# Mutational analysis of a minibinder to a Sel1 repeat protein

The target is a Sel1 repeat family protein from Alphaproteobacteria.

Target sequence: MMTRFFLIFSMIATLFAATANADNAKGEEAYANGDYALALKEFSAAAEKGDMNAQYNLGVMYEHGNGVEQSDKKAAEWYQKAADNGHPEAPMALQLLYEYF

Starting binder sequence: SREERREELKAERYETSDGMLINHFRQARVVRKLQAMEENGDDDEELEEALIEELAQLQADYPAMWAEFKRLMAELKALR

All structures and outcomes reported here are computed predictions, and none comes from an experiment.

Design 1. I22→M + R32→W + Q59→I alters both binder helices. In helix 1, I22 rests on target Y31 and A32, and R32 forms a salt bridge with target E28. In helix 2, Q59 hydrogen-bonds to target S10. Predicted affinity is far lower than for the starting binder, and no reliable complex emerges. Replacing polar partners with hydrophobic groups may be costly, but the individual effects cannot be separated.

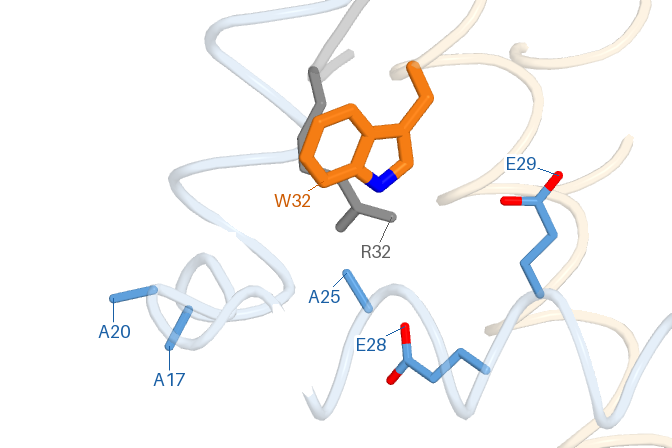
R32→W near target A25, E28 and E29, with the old side chain gray, the new one orange and target residues blue. The close-ups each come from a single predicted structure, whose polar contacts are dashed; a bond that most other predictions lack is treated as absent in the text.

Design 2. Y62→H + F69→L changes helix 2, where Y62 has no stable target contact and F69 only grazes target L96. The calculation strongly disfavors the pair. H62 brushes target E89, L69 makes no lasting contact, and the binder shifts, bringing its V31 and L55 against target I12 and M11, respectively. The original aromatic rings may support the binder's own fold.

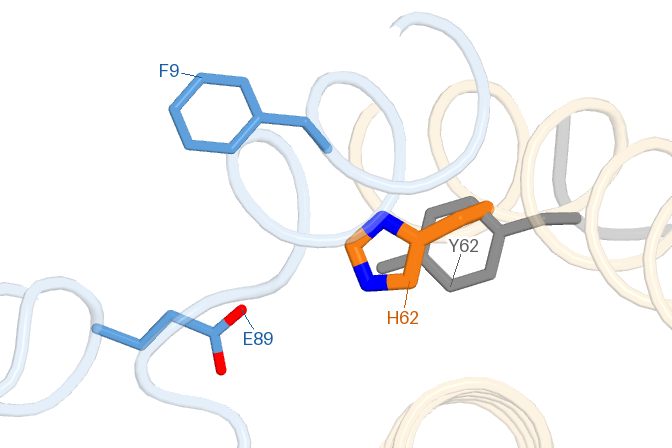
Y62→H with target F9 and E89.

Design 3. Y14→S + I22→L + R32→I replaces helix 1 residues that contact target E63 and H64 (Y14), Y31 and A32 (I22), and E28 (R32). The binder is predicted to bind far more weakly and has no credible placement. Losing an aromatic surface together with a salt bridge is a plausible cause. The starting binder remains the working design.

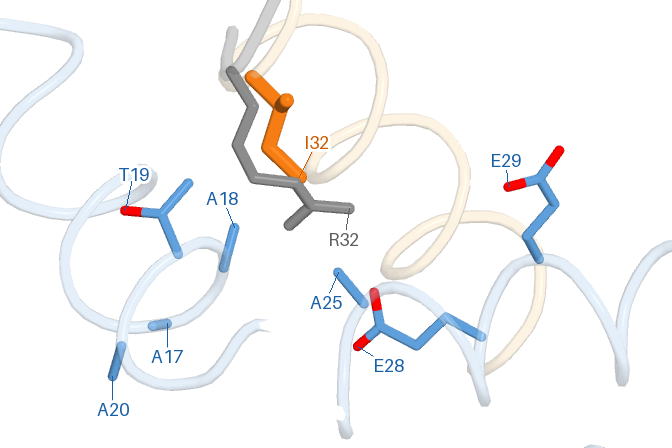
R32→I with target A25, E28 and E29.

Design 4. R13→Y + I22→V removes the helix 1 salt bridge from R13 to target E63 and shortens the side chain facing target Y31 and A32. Predicted affinity is higher, and this becomes the working design. V22 keeps both partners. Binder Y13, Y14 and L76 now meet target F101, with L76 leaving target Y100 and binder K77 settling against it. Burial of F101 probably outweighs the lost salt bridge, although neither mutation is tested alone.

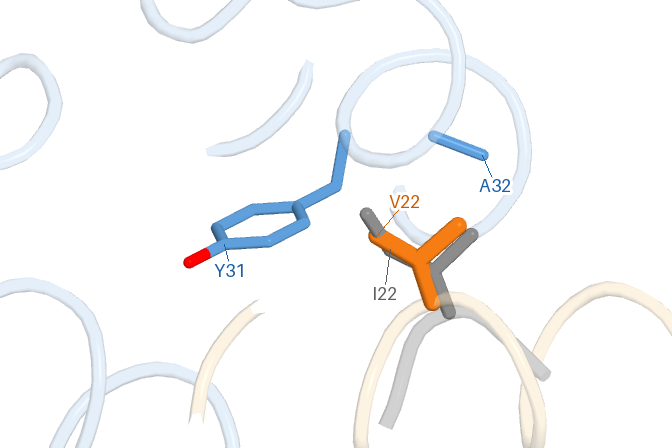
I22→V with target Y31 and A32.

Design 5. E12→Q + H24→E modifies helix 1 at E12, which has no persistent target contact, and H24, which lies against target F16. The pair is predicted to strengthen binding and joins the working design. Q12 gains no partner, while E24 sits near target E89, a like charge that would ordinarily repel it. These contacts do not explain the gain.

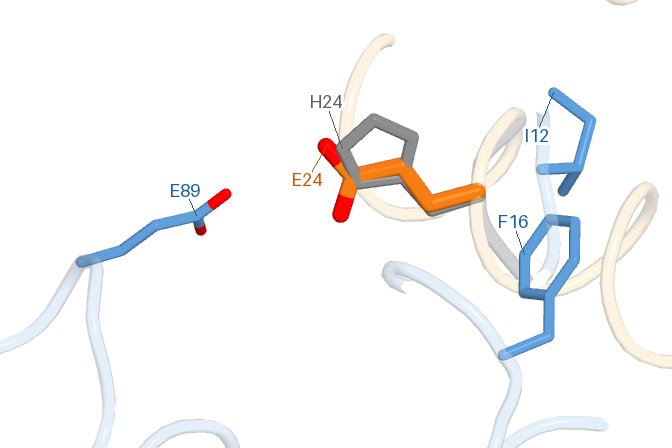
H24→E with target I12, F16 and E89.

Design 6. F25→S + K77→V involves both helices: F25 in helix 1 nestles among target E28, Y31, F43 and N57, and K77 in helix 2 leans on target Y100. Predicted affinity falls steeply, and the model finds no dependable binding mode. Serine cannot fill the space of a phenyl ring, making an emptied pocket the likeliest cause, though V77 may contribute.

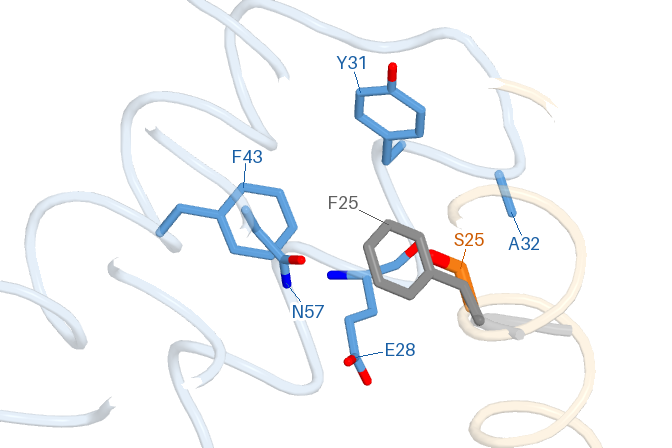
F25→S with target E28, Y31, F43 and N57.

Design 7. L21→N + E48→L replaces a helix 1 leucine that covers target Y31 and V60, along with a helix 2 glutamate that has no steady partner. The design is disfavored by the calculation. N21 retains only a faint contact with V60, L48 reaches target F5, and a salt bridge that binder R32 makes with target E29 in the working design disappears. A polar amide probably suits the hydrophobic Y31/V60 patch poorly.

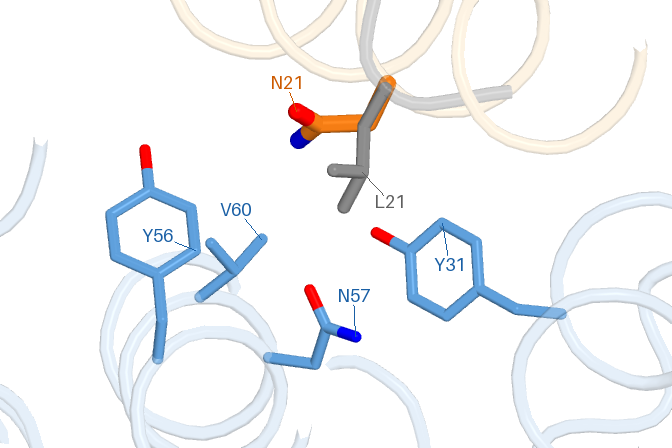
L21→N with target Y31, Y56, N57 and V60.

Design 8. V31→L + I52→K changes one residue in each helix, neither in stable contact with the target in the working design. Predicted affinity is essentially unchanged, and the mutations are not retained. The binder shifts and L31 meets target A13, while K52 finds no partner. The added hydrophobic contact appears to be of little net value.

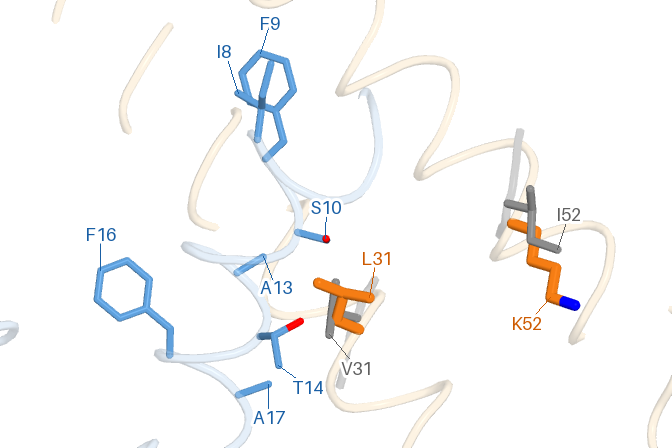
V31→L + I52→K with target F9, A13, F16 and A17.

Design 9. M73→N + R80→Y acts near the binder's C-terminus. M73 in helix 2 contacts target L96, and the loop residue R80 pairs with target E99 while lying along Y100. The mutations are predicted to weaken binding. N73 keeps L96 and hydrogen-bonds to Y100, which binder Y80 and L76 also touch. However, the E99 salt bridge is gone, and binder K10, Y13 and L76 all release target F101. Extra contact with Y100 seems a poor exchange for these losses.

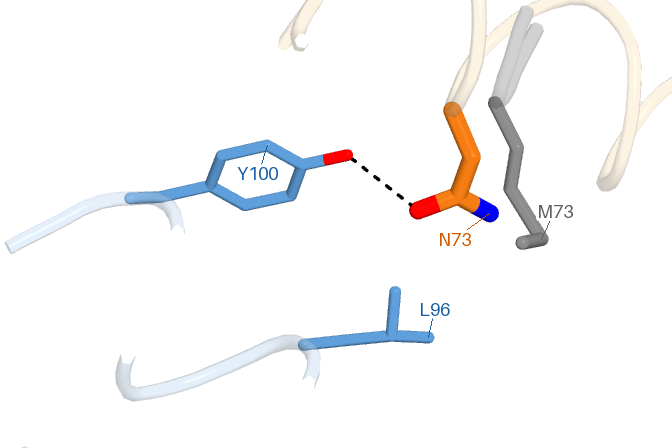
M73→N with target L96 and Y100.

Design 10. L21→R + R29→Y + E48→K alters the helix 1 contacts with target Y31 and V60 (L21) and E29 (R29), plus the unengaged E48 in helix 2. Predicted affinity is much lower. R21 keeps V60 and forms a salt bridge with target E89, but loses Y31. Y29 touches target E29 and A32, and K48 has no partner. Binder K10 and Y13 gain contacts with target Y100 and L96, respectively, while binder R32 parts from E29. As in design 7, a polar residue at position 21 may be the problem.

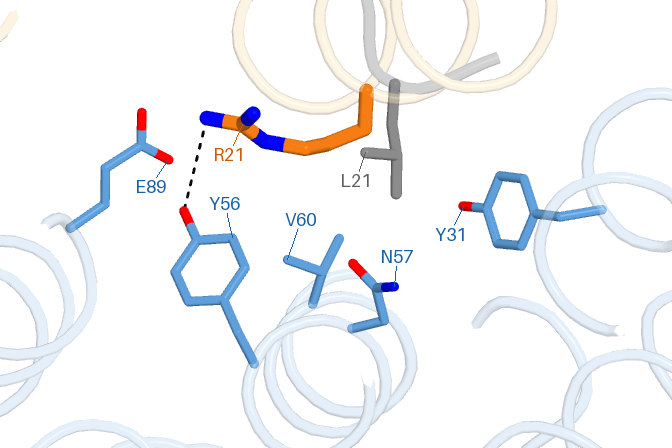
L21→R with target Y31, V60 and E89.

Design 11. S17→I + F25→H changes helix 1 at S17, which skims target H64, and at F25, in the pocket of target E28, Y31, F43 and N57. The calculation heavily disfavors this design and cannot place it with confidence. Histidine may be too small and polar for the pocket, although crowding by I17 is also possible.

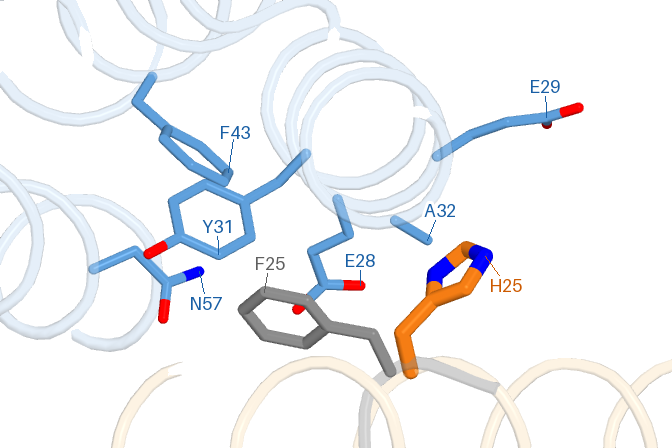
F25→H with target E28, Y31, F43 and N57.

Design 12. F25→Y + Q27→R + L55→A adds a hydroxyl to the ring in that same pocket and replaces Q27 (helix 1) and L55 (helix 2), neither of which steadily touches the target. Binding is predicted to be far weaker, with no well-defined complex. The hydroxyl may fit poorly, and truncating L55 could loosen the binder's helical packing.

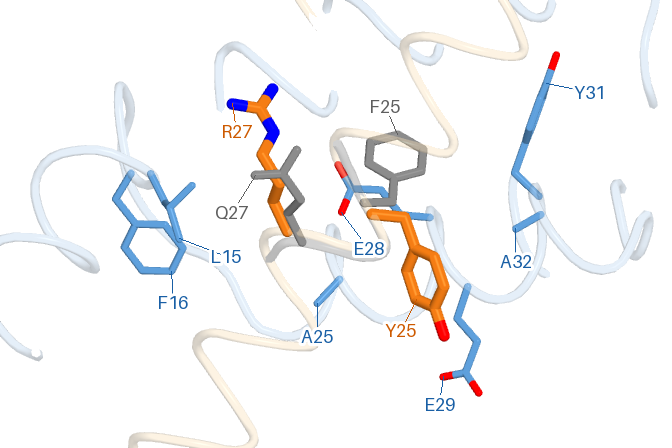
F25→Y + Q27→R with target F16, E28, Y31 and A32.

Design 13. Y14→H + L21→I modifies the helix 1 residues set against target E63 and H64 (Y14) and Y31 and V60 (L21). The calculation shows no clear preference, so the working design stands. In a shifted pose, H14 contacts E63, H64 and target F101, I21 keeps only V60, and binder R6 hydrogen-bonds to the target Y100 backbone. Since Y31 contact is lost here too, hydrophobic character at position 21 may matter more than that particular contact.

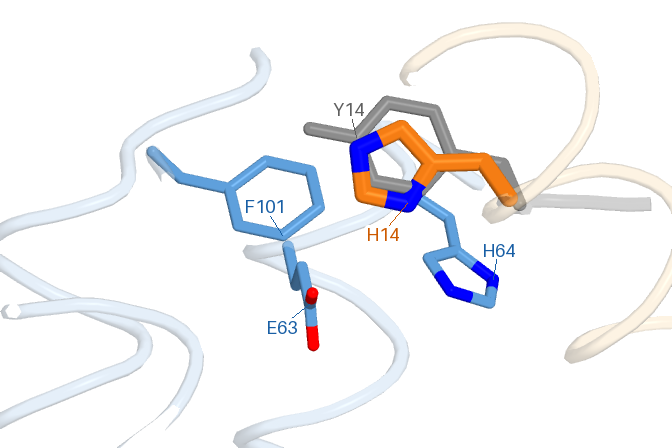
Y14→H with target E63, H64 and F101.

Design 14. K10→R + K77→Y replaces lysines lying against target F101 (K10, helix 1) and Y100 (K77, helix 2). Predicted affinity stays about level, and neither mutation is kept. Both contacts survive a shift in pose, and R10 adds a salt bridge to target D72. Binder Y13 and L76 reach target L96 and Y100, respectively, and binder Y14 hydrogen-bonds to the target E63 backbone. The additions may be too exposed to solvent to contribute much.

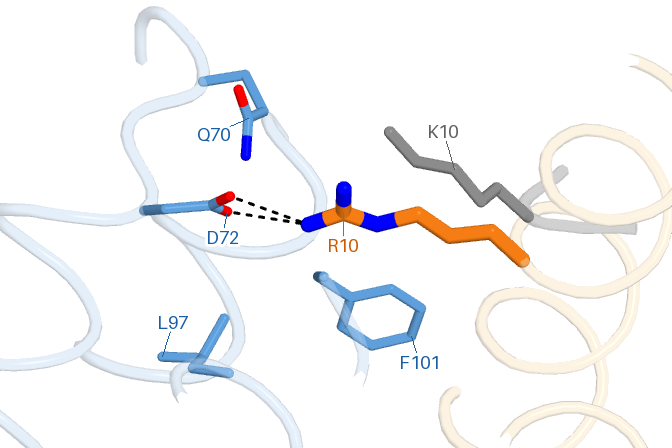
K10→R with target Q70, D72 and F101.

Design 15. Y13→W + A28→I enlarges two helix 1 residues, Y13 against target F101 and A28 at the fringe of target E28. This design is predicted to bind more weakly. W13 still meets F101, while I28 makes only glancing contacts with target I12, L15 and E28. The pose moves and binder R32 loses its salt bridge to target E29, suggesting that the added bulk displaces the helix.

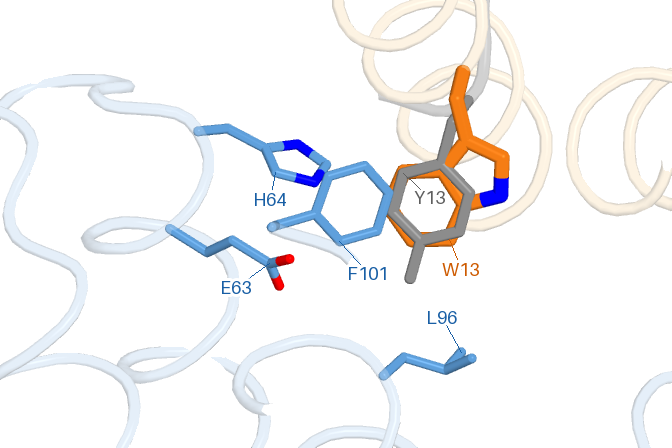
Y13→W with target E63, H64, L96 and F101.

Design 16. Y13→I + M65→L + W66→D changes the helix 1 residue on target F101 and two helix 2 residues without lasting target contacts. The combination is favored by the calculation and becomes the working design. I13 keeps F101, binder M73 joins it there, and binder Y14 gains a hydrogen bond to target E63. L65 and D66 remain unengaged. A compact residue at position 13 may let its neighbors close in, though the helix 2 mutations could also contribute. The salt bridge from binder R32 to target E29 is lost again, so it appears dispensable.

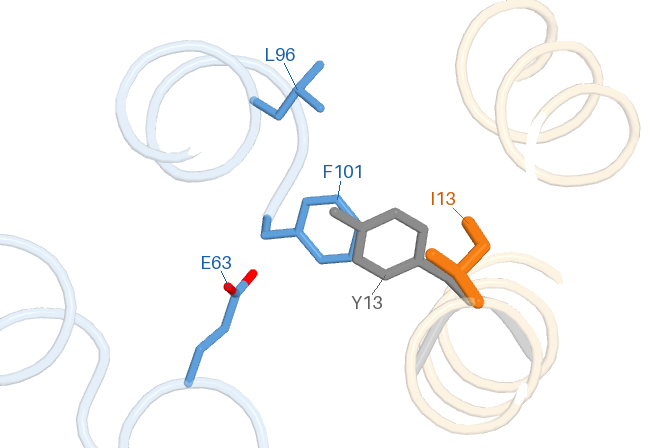
Y13→I with target E63, L96 and F101.

Design 17. F25→Y + Q59→M revisits the helix 1 residue enclosed by target E28, Y31, F43 and N57, and replaces Q59 in helix 2, now resting on target F9. Predicted affinity is lower. Y25 hydrogen-bonds to N57 and keeps E28 and Y31 but loses F43, while M59 leaves F9. The binder shifts, and its L76 touches target Y100. The hydroxyl may keep the ring from seating fully, consistent with design 12, although neither design isolates it.

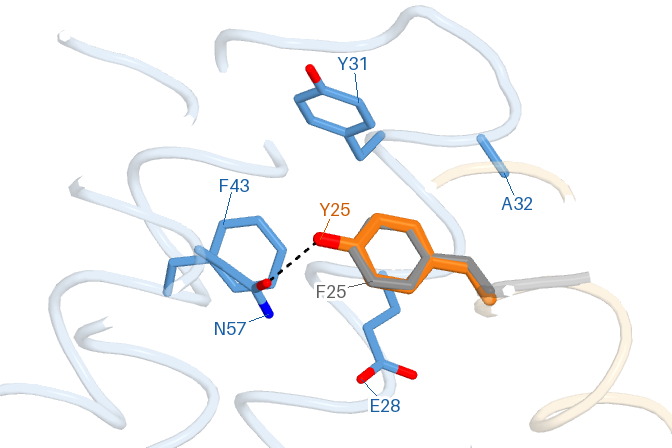
F25→Y with target E28, Y31, F43 and N57.

Design 18. V22→P + E38→Q + L55→F alters the helix 1 contacts with target Y31 and A32 (V22) and M2 (E38), and a marginal helix 2 contact with target F9 (L55). The set is predicted to weaken binding sharply, leaving no trustworthy pose. Proline lacks the backbone hydrogen needed for helical hydrogen bonding and probably distorts helix 1 at the center of the interface.

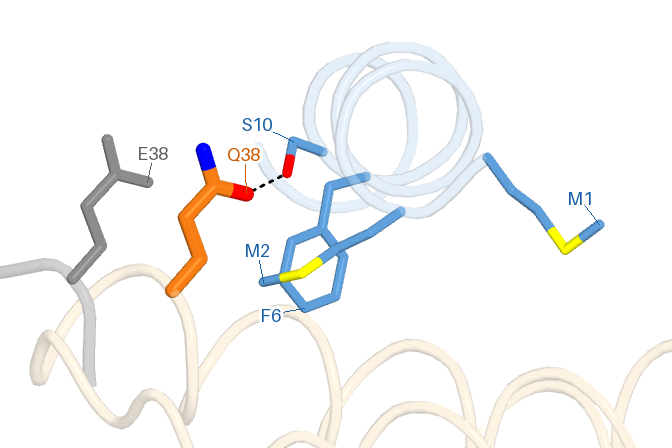
E38→Q with target M1, M2, F6 and S10.

Design 19. R29→A + E49→A truncates R29, which touches target E29 from helix 1, and E49, which has no stable partner in its helix 2 position. The predicted effect is negligible, and the mutations are not adopted. A29 still touches E29, and binder R32 regains its salt bridge to that residue as the pose shifts. Neither long side chain appears essential.

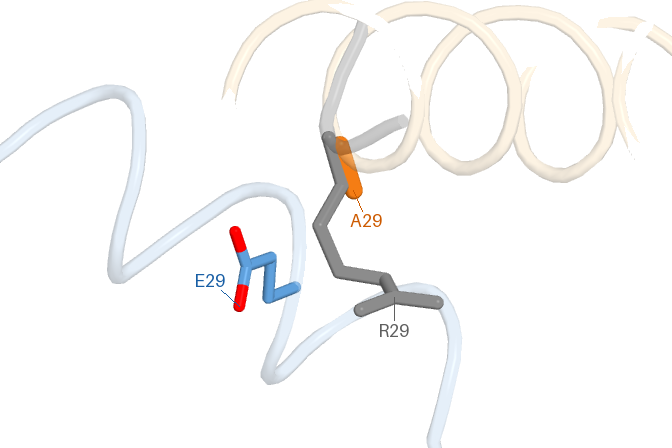
R29→A with target E29.

Design 16 is the best overall. It differs from the starting binder by E12→Q + R13→I + I22→V + H24→E + M65→L + W66→D, has a confidently modelled interface, and is predicted to bind far more tightly.

Final binder sequence: SREERREELKAQIYETSDGMLVNEFRQARVVRKLQAMEENGDDDEELEEALIEELAQLQADYPALDAEFKRLMAELKALR

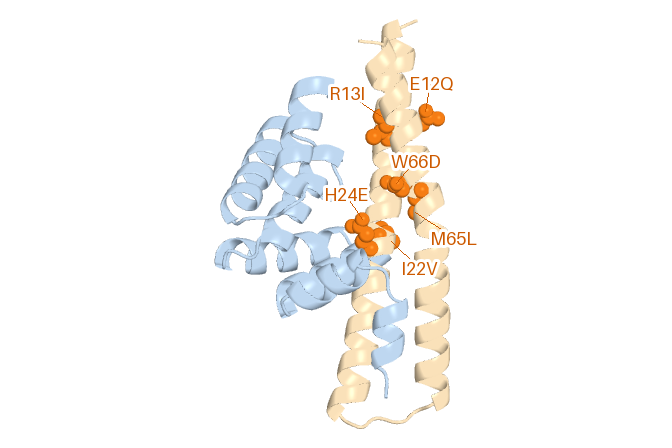
The final complex, with the target pale blue, the binder pale orange and side chains that differ from the start as orange spheres.

For this target, the predictions favor a hydrophobic center on binder helix 1: phenylalanine at position 25 in the E28/Y31/F43/N57 pocket, an aliphatic residue at 21 over target V60, and valine at 22 against target Y31 and A32. They also favor surrounding target F101 with a compact hydrophobic residue at 13, a ring at 14 and nonpolar surface from binder K10, M73 and L76. Polar contacts flank these patches in the best model, with binder Y14 bonded to target E63, binder D18 to target Y31 and N66, and binder R32 to target E28.

The calculation disfavors designs that replace F25, make position 21 polar, put proline in helix 1, enlarge positions 13 and 28 together, or give up F101 for Y100. Designs that make position 32 hydrophobic or replace Y62 and F69 together also fare poorly. Because every mutation is tested alongside others, these preferences are inferences, but across the series an added salt bridge or hydrogen bond does not make up, in predicted affinity, for disturbing the hydrophobic patches.